A minibinder for a RelE/ParE family toxin from Flavobacteriales

The site on this target poses a mixed chemical problem. Greasy and aromatic side chains lie among lysines, an arginine, aspartates and asparagines, and part of the surface is an exposed strand with its own backbone polar groups. A binder has to cover the greasy parts, pair the charges and satisfy the polar groups, all with one small fold. The target is a type II toxin-antitoxin system toxin of the RelE/ParE family; toxins of this kind are normally held in check by a partner antitoxin.

Target sequence: MDEVKIIWTNIAIAQRNKVFDYWNDRNKSTTYSKKINIAIYEKIDILKTNPLAGNCGDLKPFRILYLGNFSLVYRYSESVIYIIAFWDNRQNPSKLKKTLGL

The binder is a minibinder of 92 residues that meets the target mainly through its helices 2 and 3.

Starting binder sequence: MSKLEELKEKVEKVVEKILKDSKNEQVKKEAKQFKYLAKTPGAKAEQLVFYLKGLIKIDKIFGGKNVKKYEKELEKLKELAKEIEEEEAKKQ

Predicted starting complex, target first:
Amino acid sequence: MDEVKIIWTNIAIAQRNKVFDYWNDRNKSTTYSKKINIAIYEKIDILKTNPLAGNCGDLKPFRILYLGNFSLVYRYSESVIYIIAFWDNRQNPSKLKKTLGL
Amino acid sequence: MSKLEELKEKVEKVVEKILKDSKNEQVKKEAKQFKYLAKTPGAKAEQLVFYLKGLIKIDKIFGGKNVKKYEKELEKLKELAKEIEEEEAKKQ
């Protein structure tokens, strides 16, 4: 069977780690960060079987999968999912476009 | 062996140690993704170090018992990555 591979960009890793640091500090607990990480990998499992599940909209060539207050922004090419951003949805959407170079 | 190949080997050894030490499914999922990156042609020293930093962060969040040891190794690998980047700059 085809194995879809996952690669995170440095930007996406940094965004995820910053979110974890923020909420760990604010909550004095890792409970929320654990829930977020579990949700991330649930979405990754979906992408492994359906790489085009995310909405495209005006973000071509990128796609977006929502997970609560956050989003996974990714692109799919040649059996590889490139996770481009881990985004806090409460931010201005135009900042996301600038981050993606759109 | 090049310094980049040395970095890749040392990074992989830390990842394998994390995998052997951890019983946590989330840590293992993160480490498996890293193994793919380390095998990718053209992976840069900075990227490998940053990915390892991310893996160690996940291990810490899920209660890893050896995080400080891994962080110490990460600092050594950051120094090696800096040397690699400085040498690449001198070639240009």

All structures and outcomes here are computed, not measured, and real experiments may show different binding. Each design below changes the working design, which is the best one so far, and is compared with it.

Problem: Ile58 on helix 3 of the binder packs against the target's Arg16 and Phe20. What happens when the mutation I58V trims this side chain slightly?

Solution: I58V outperforms its parent in silico and becomes the working design. Val58 only grazes the target's Arg16 and Asn37, while the backbone of the binder's Gly54 gains a hydrogen bond to Arg16. The likely reason is size: a smaller greasy side chain may suit this spot better.

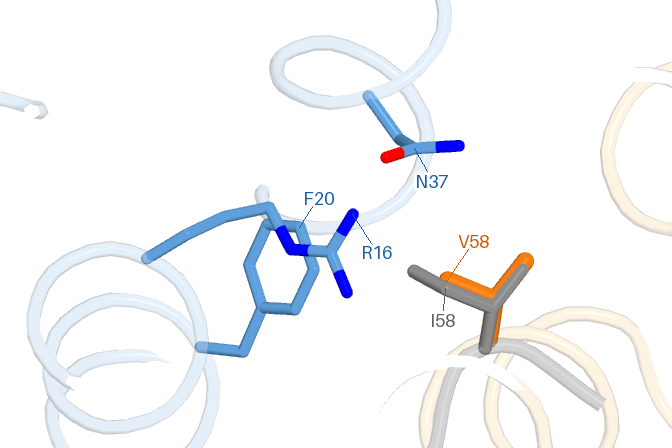
Close-up of I58V, with the old side chain in gray, the new one in orange and the target's Arg16, Phe20 and Asn37 in blue. Here and below, any dashes link polar atoms that lie close in one sampled model; some don't hold up in repeat predictions, and the text doesn't count them.

Problem: Thr40 sits in a loop of the binder and touches the target's Ile7 only lightly. Does the mutation T40Y, which puts a large aromatic ring here, change the prediction?

Solution: T40Y performs on a par with the working design in silico, so the working design stays as it is. Tyr40 does pack against Ile7, as a larger side chain can. Why that added contact brings no predicted benefit is not clear from the model.

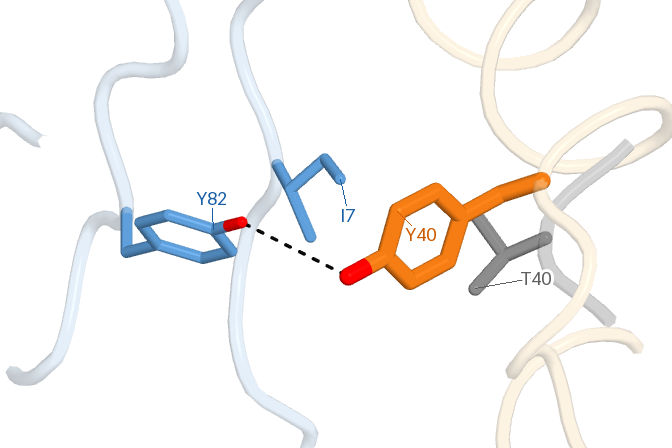
Close-up of T40Y with the target's Ile7 and Tyr82.

Problem: Gln26 on helix 2 hydrogen bonds to the target's Asn37 and packs on Ile38. What does the mutation Q26E do, swapping a neutral amide for a negative charge of similar size?

Solution: In silico, Q26E neither outperforms nor underperforms, and the working design is kept. Glu26 still packs on Ile38 but loses the hydrogen bond to Asn37. Elsewhere, the binder's Gln33 loses its hydrogen bond to Trp8 and Tyr36 its packing on Lys5. The contacts alone would suggest a loss, so they do not explain the tie.

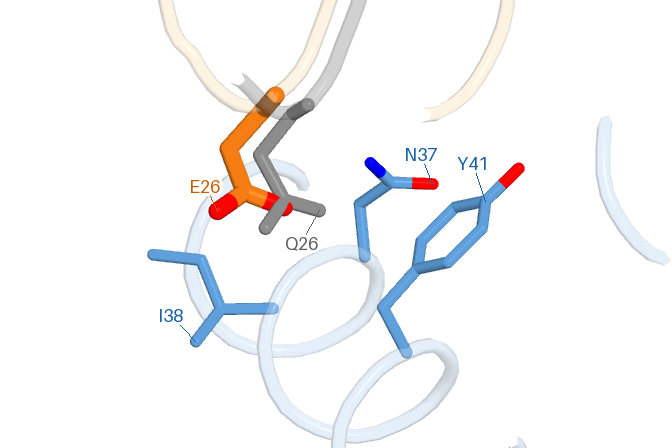
Close-up of Q26E with the target's Asn37, Ile38 and Tyr41.

Problem: Tyr36 on helix 2 packs on the target's Lys5, and Ile61 on helix 3 packs on Phe20, Ser33 and Lys34. How does the double mutation Y36H + I61Q fare?

Solution: This design underperforms by a wide margin in silico, and the working design stands. The model gives no placement it trusts, so new contacts cannot be read. A polar Gln61 probably suits Phe20 less well than isoleucine does, but the two mutations cannot be separated.

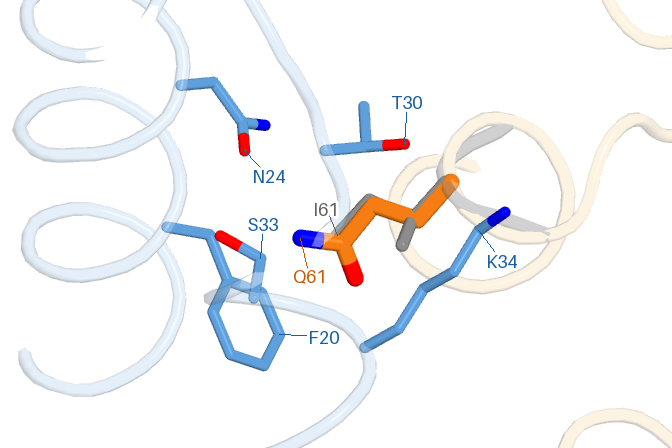
Close-up of I61Q, laid onto the earlier design's pose, with the target's Phe20, Asn24, Thr30, Ser33 and Lys34.

Problem: Gln47 on helix 3 lightly touches the target's Trp8 and Asn10, while Ile61 packs on Phe20, Ser33 and Lys34. What if both become aromatic, as in Q47H + I61Y?

Solution: The pair falls far short of the working design in silico, and is set aside. Its binding pose is too uncertain to list contacts. Tyr61 is much bulkier than isoleucine and may not fit, though His47 could share the blame.

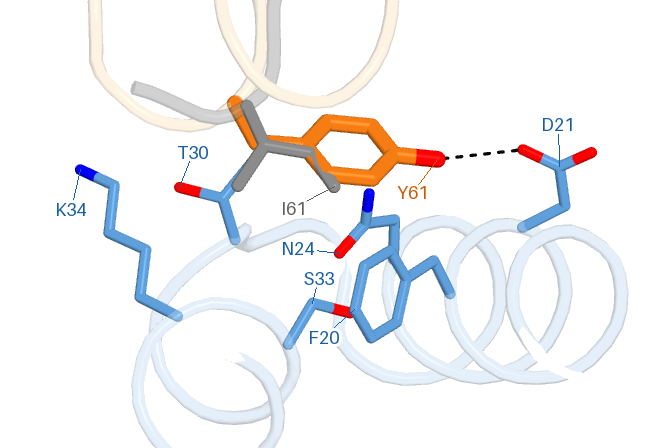
Close-up of I61Y with the target's Phe20, Asp21, Asn24, Thr30, Ser33 and Lys34.

Problem: Gln26 hydrogen bonds to the target's Asn37 and packs on Ile38; Val58 grazes Arg16 and Asn37. Can the design take Q26E + V58M together?

Solution: Q26E + V58M underperforms heavily in silico, leaving the working design unchanged. No reliable pose emerges. Because Q26E alone makes no difference, suspicion falls on Met58, which is longer than valine, or on the combination.

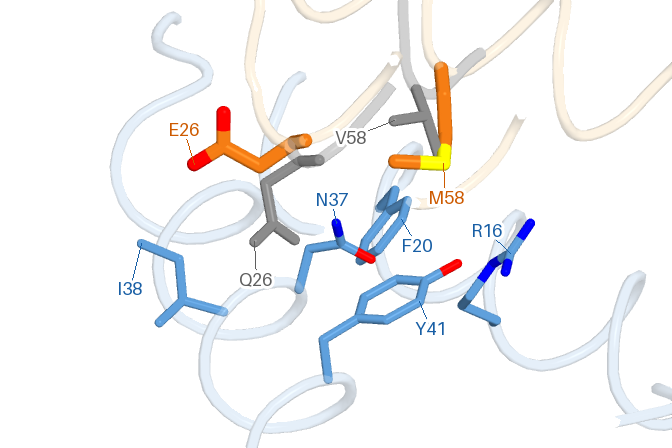
Close-up of Q26E and V58M with the target's Arg16, Phe20, Asn37, Ile38 and Tyr41.

Problem: Gln33 on helix 2 packs on the target's Ile6 and Tyr41 and hydrogen bonds to Trp8 and Tyr41. Phe50 on helix 3 packs on Asn10, Ile13 and Ala14. What follows from Q33Y + F50R?

Solution: By a wide margin, this design underperforms in silico, and the working design remains. Tyr33 packs on Ile6, Tyr41, Ile44 and Lys48, but the hydrogen bonds of Gln33 are gone. Arg50 keeps Asn10 and Ile13 and loses Ala14. Elsewhere, the binder's Ile61 gains packing on Thr30 and Gln26 loses its hydrogen bond to Asn37. A charged Arg50 beside Ile13 is a plausible cost, but Q33Y may contribute too.

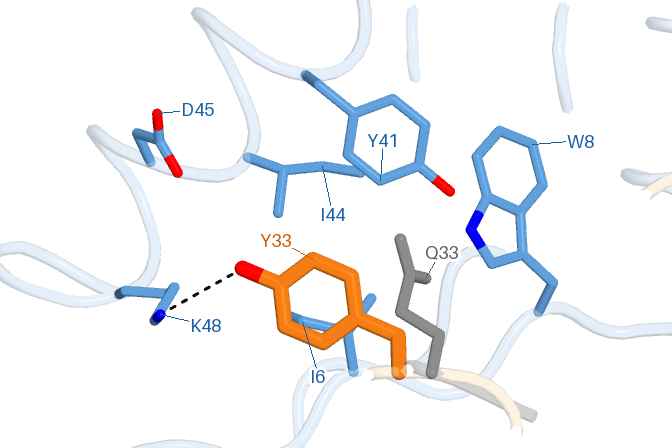
Close-up of Q33Y with the target's Ile6, Trp8, Tyr41, Ile44, Asp45 and Lys48.

Problem: Three helix 3 residues change at once in Y51V + K57N + V58Y. Tyr51 hydrogen bonds to the backbone of the target's Trp8 and packs on Trp8 and Ile13; Lys57 packs on Asn17 and forms a salt bridge with Asp21; Val58 grazes Arg16 and Asn37. Does the interface tolerate this?

Solution: The predicted answer is no: the design underperforms by a large amount in silico and is not carried forward. The model cannot settle on a pose. One likely loss is charge pairing, since neutral Asn57 cannot form a salt bridge with Asp21, but no single mutation is isolated.

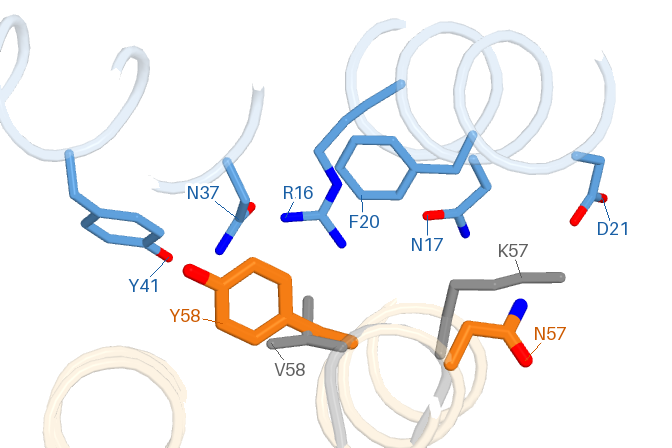
Close-up of K57N and V58Y, laid onto the earlier design's pose, with the target's Arg16, Asn17, Phe20, Asp21, Asn37 and Tyr41.

Problem: Gln26 hydrogen bonds to the target's Asn37 and packs on Ile38, Tyr36 packs on Lys5, and the backbone of Gly54 hydrogen bonds to Arg16. What does Q26D + Y36G + G54T do to this set?

Solution: The triple mutation is far behind the working design in silico, which therefore stays. Contacts cannot be assigned with any confidence. Gly36 has no side chain to pack on Lys5, which may be part of the cause; the shares of the three mutations are unknown.

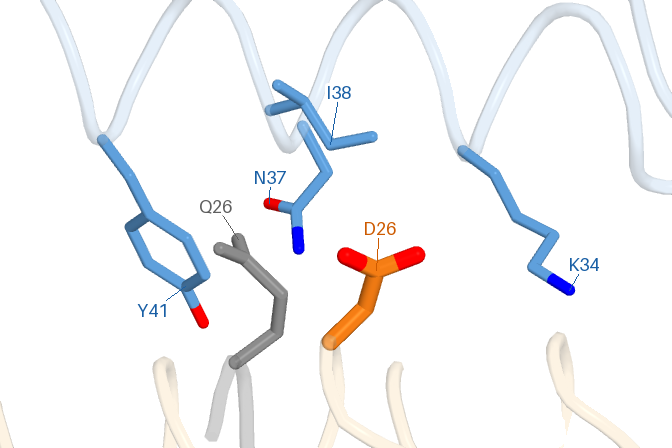
Close-up of Q26D with the target's Lys34, Asn37, Ile38 and Tyr41.

Problem: Tyr36 packs on the target's Lys5, Ile61 on Phe20, Ser33 and Lys34, and Phe62 on Lys34 and Asn37. How much of this bulk is needed, if Y36N + I61G + F62L removes some at each position?

Solution: Y36N + I61G + F62L greatly underperforms in silico, and the working design holds its place. The model finds no dependable pose. All three replacements are smaller, so lost packing is the likely reason, without showing which loss matters most.

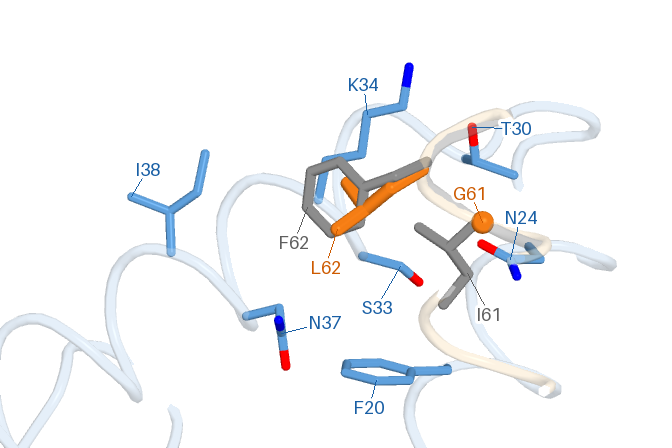
Close-up of I61G and F62L, laid onto the earlier design's pose, with the target's Phe20, Asn24, Thr30, Ser33, Lys34, Asn37 and Ile38.

Problem: Lys17 on helix 1 and Pro41 in a loop make no steady contact with the target. Can K17E + P41E, which adds negative charge at both places, matter at all?

Solution: In silico this design outperforms its parent and becomes the working design. Neither Glu17 nor Glu41 makes steady target contact. Elsewhere, the binder's Gln26 gains a hydrogen bond to the backbone of Ile38, Ile61 packs on Thr30, and Phe50 loses Ala14. The contacts do not show how the two mutations bring this about, or which one matters.

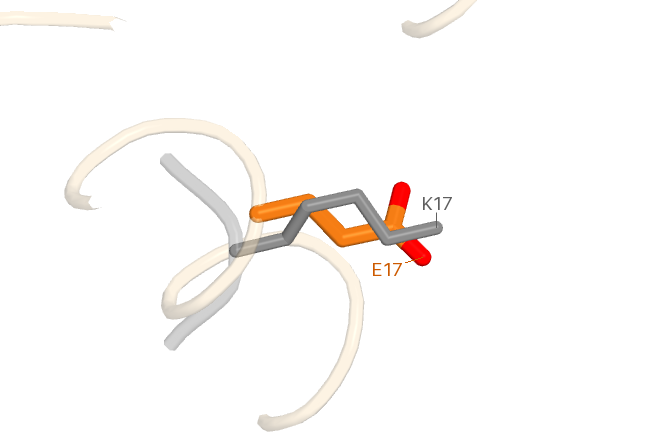
Close-up of K17E, where no target residue is close enough to be drawn.

Problem: Lys29 on helix 2 packs on the target's Tyr41, and Glu46 on helix 3 grazes Asn10. What is the effect of K29R + E46K, which keeps one positive charge and reverses a negative one?

Solution: The design underperforms in silico, plainly though not drastically, and the working design is retained. Arg29 still packs on Tyr41 and forms a salt bridge with Asp45, but its positive charge also lies close to Lys48. Lys46 still only grazes Asn10. The binder's Ile61 gains packing on Lys34, while Gln26 loses its hydrogen bond to the backbone of Ile38. With gains and losses mixed, the contacts do not say which mutation is responsible.

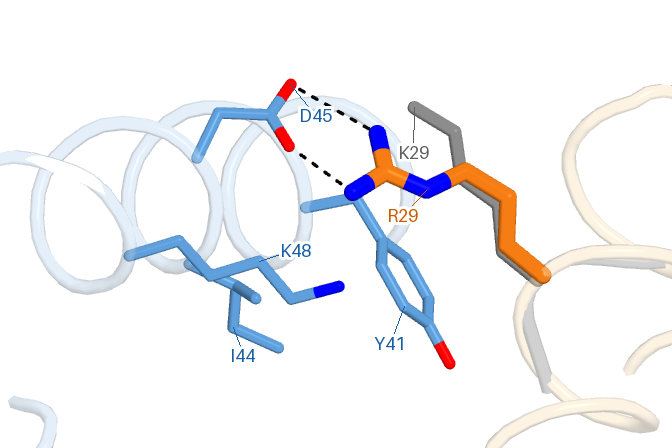
Close-up of K29R with the target's Tyr41, Ile44, Asp45 and Lys48.

Problem: Gln47 packs on the target's Asn10. Ile61 packs on Phe20, Thr30 and Ser33, and its backbone hydrogen bonds to Thr30. What happens with Q47Y + I61T?

Solution: Q47Y + I61T underperforms by a wide margin in silico, so nothing is carried forward. Tyr47 keeps Asn10 and adds a hydrogen bond to the backbone of Trp8, but Thr61 packs only on Ser33. The binder's Gln33 also loses its hydrogen bond to Trp8, and the Gly54 backbone its bond to Arg16. Threonine is smaller and more polar than isoleucine, which probably explains the lost packing on Phe20.

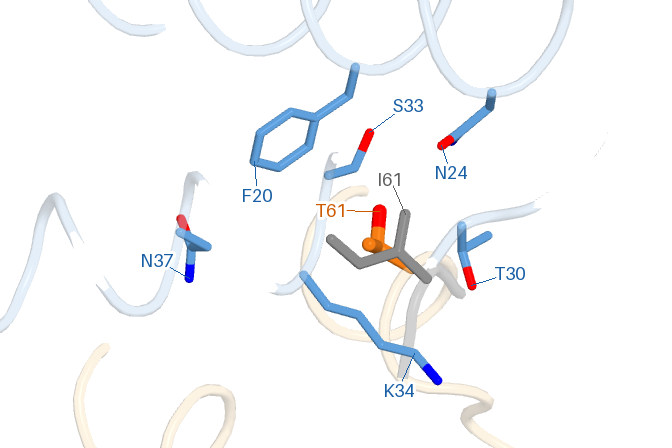
Close-up of I61T with the target's Phe20, Asn24, Thr30, Ser33, Lys34 and Asn37.

Problem: Tyr51 hydrogen bonds to the backbone of the target's Trp8 and packs on Trp8 and Ile13; Ile61 packs on Phe20, Thr30 and Ser33; Phe62 packs on Lys34 and Asn37. Can smaller, more polar residues take over in Y51T + I61T + F62D?

Solution: In silico, the triple mutation lags far behind, and the working design is untouched. The pose is too poorly defined to compare contacts. Replacing two aromatic rings and an isoleucine with small polar or charged groups likely strips away greasy packing, but the mutations act together here.

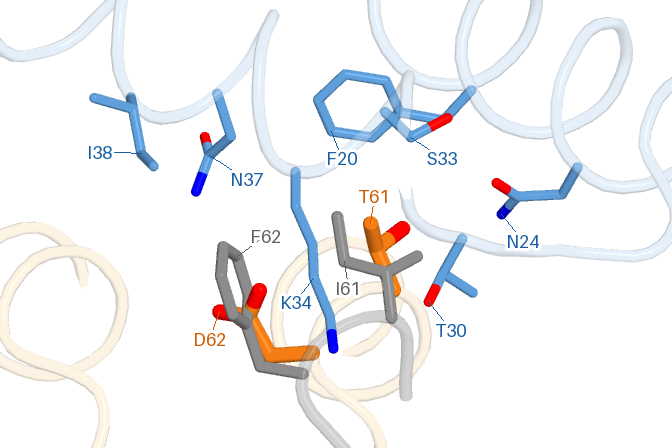
Close-up of I61T and F62D with the target's Phe20, Asn24, Thr30, Ser33, Lys34, Asn37 and Ile38.

Problem: Lys29 packs on the target's Tyr41, Phe50 on Asn10 and Ile13, and Tyr51 on Trp8 and Ile13 with a hydrogen bond to the backbone of Trp8. How does K29S + F50Q + Y51K compare?

Solution: K29S + F50Q + Y51K is another design that underperforms severely in silico, and it is dropped. No trustworthy pose results. The loss of both aromatic rings next to Ile13 is a reasonable suspect, although Ser29 cannot be cleared.

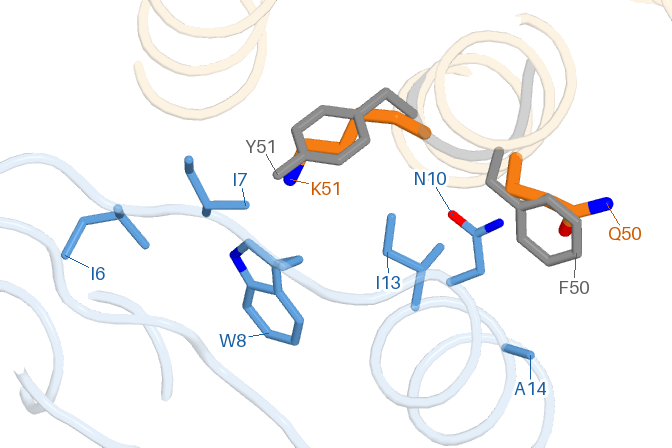
Close-up of Y51K and F50Q, laid onto the earlier design's pose, with the target's Ile6, Ile7, Trp8, Asn10, Ile13 and Ala14.

Problem: Phe50 packs on the target's Asn10 and Ile13, while Leu80 on helix 4 has no steady target contact. What does F50Y + L80F do, adding a hydroxyl at one position and a ring at the other?

Solution: F50Y + L80F outperforms its parent in silico and becomes the working design. Tyr50 packs on the same two residues, and Phe80 still has no steady target contact. Tyrosine keeps the aromatic ring, which fits the preserved packing, but the contacts do not explain the gain or divide it between the mutations.

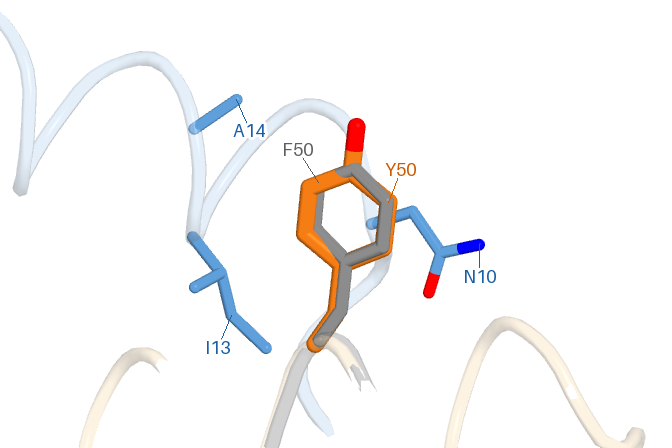
Close-up of F50Y with the target's Asn10, Ile13 and Ala14.

Problem: Lys29 packs on the target's Tyr41 and Tyr50 on Asn10 and Ile13. Does K29R + Y50L, with a greasy but non-aromatic residue at position 50, improve on this?

Solution: It does not; the design underperforms in silico by a clear but moderate amount, and the working design stays. Arg29 packs on Tyr41 and pairs with Asp45, again near Lys48. Leu50 still packs on Asn10 and Ile13, and the binder's Lys57 gains packing on Phe20. Losing the aromatic ring at position 50 may be the cost, though K29R is not ruled out.

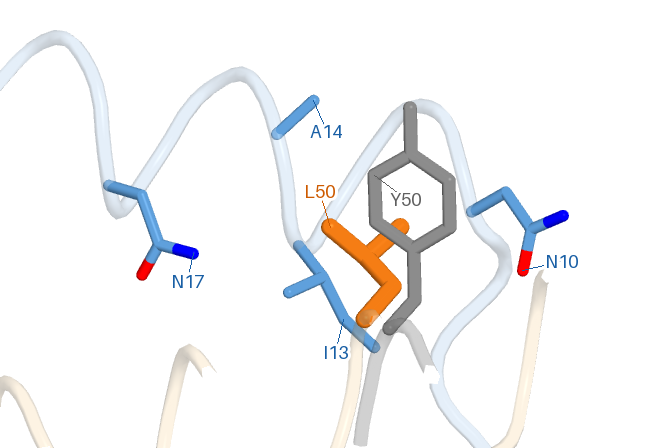
Close-up of Y50L with the target's Asn10, Ile13, Ala14 and Asn17.

Problem: Lys29 packs on the target's Tyr41, while Val15 on helix 1 and Leu37 on helix 2 make no steady target contact. What does V15I + K29R + L37Q change?

Solution: The triple mutation outperforms its parent in silico and becomes the working design. Gln37 now packs on Ile7 and Trp8 and hydrogen bonds to the backbone of Trp8. Arg29 packs on Tyr41 and pairs with Asp45, near Lys48, and Ile15 stays out of contact. The binder's Gln33 gives up Tyr41 and its hydrogen bond to Trp8, but packs on Trp8 and hydrogen bonds to the backbone of Ile6; Phe34 also packs on Trp8. Gln37 can hydrogen bond through its side chain where leucine cannot, a likely but not isolated source of the gain.

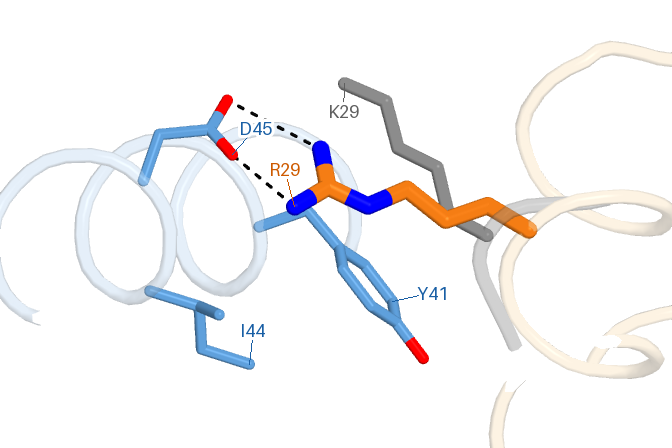
Close-up of K29R with the target's Tyr41, Ile44 and Asp45.

This is the best design overall, and it outperforms the starting design by a wide margin in silico. It carries V15I + K17E + K29R + L37Q + P41E + F50Y + I58V + L80F.

Final binder sequence: MSKLEELKEKVEKVIEEILKDSKNEQVKREAKQFKYQAKTEGAKAEQLVYYLKGLIKVDKIFGGKNVKKYEKELEKLKEFAKEIEEEEAKKQ

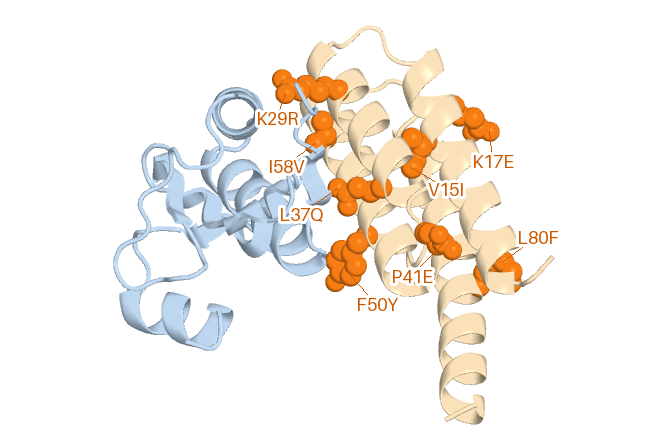
The whole final complex, with the target in pale blue, the binder in pale orange and the side chains that differ from the start as orange spheres.

What does this target want from a binder? The predictions favor a greasy, mid-sized side chain at position 61, against the target's Phe20, Thr30 and Ser33. Gln, Tyr, Gly and Thr there all come with large predicted losses, though always alongside other mutations. Position 62 favors Phe, over Lys34 and Asn37. Position 50 favors an aromatic ring near Asn10 and Ile13: Tyr appears in a better design, Leu in a worse one, and Arg and Gln in much worse ones. Tyr51, beside Ile13, and Tyr36, on Lys5 and Ile7, also look worth keeping, with the same caution about combined mutations. Position 58 favors a small side chain; Val beats Ile on its own, while the designs with Met or Tyr do poorly.

Around this greasy core, the predictions favor matched charge and polarity. Lys57 pairs with the target's Asp21, Glu30 with Arg16, and Arg29 with Asp45. Arg29 is no sure gain, since it appears in both better and worse designs. Gln33 and Gln37 suit the exposed strand, where their side chains hydrogen bond to the backbone of Ile6 and Trp8. Gln26 bonds to Asn37 and the backbone of Ile38, yet Glu does equally well there when tested alone.

The things to avoid are polar or oversized residues at position 61, charge in place of the aromatic rings at 50, 51 and 62, and bulk at 58. Residues away from the interface deserve attention too, because K17E + P41E improves the prediction without either residue steadily touching the target.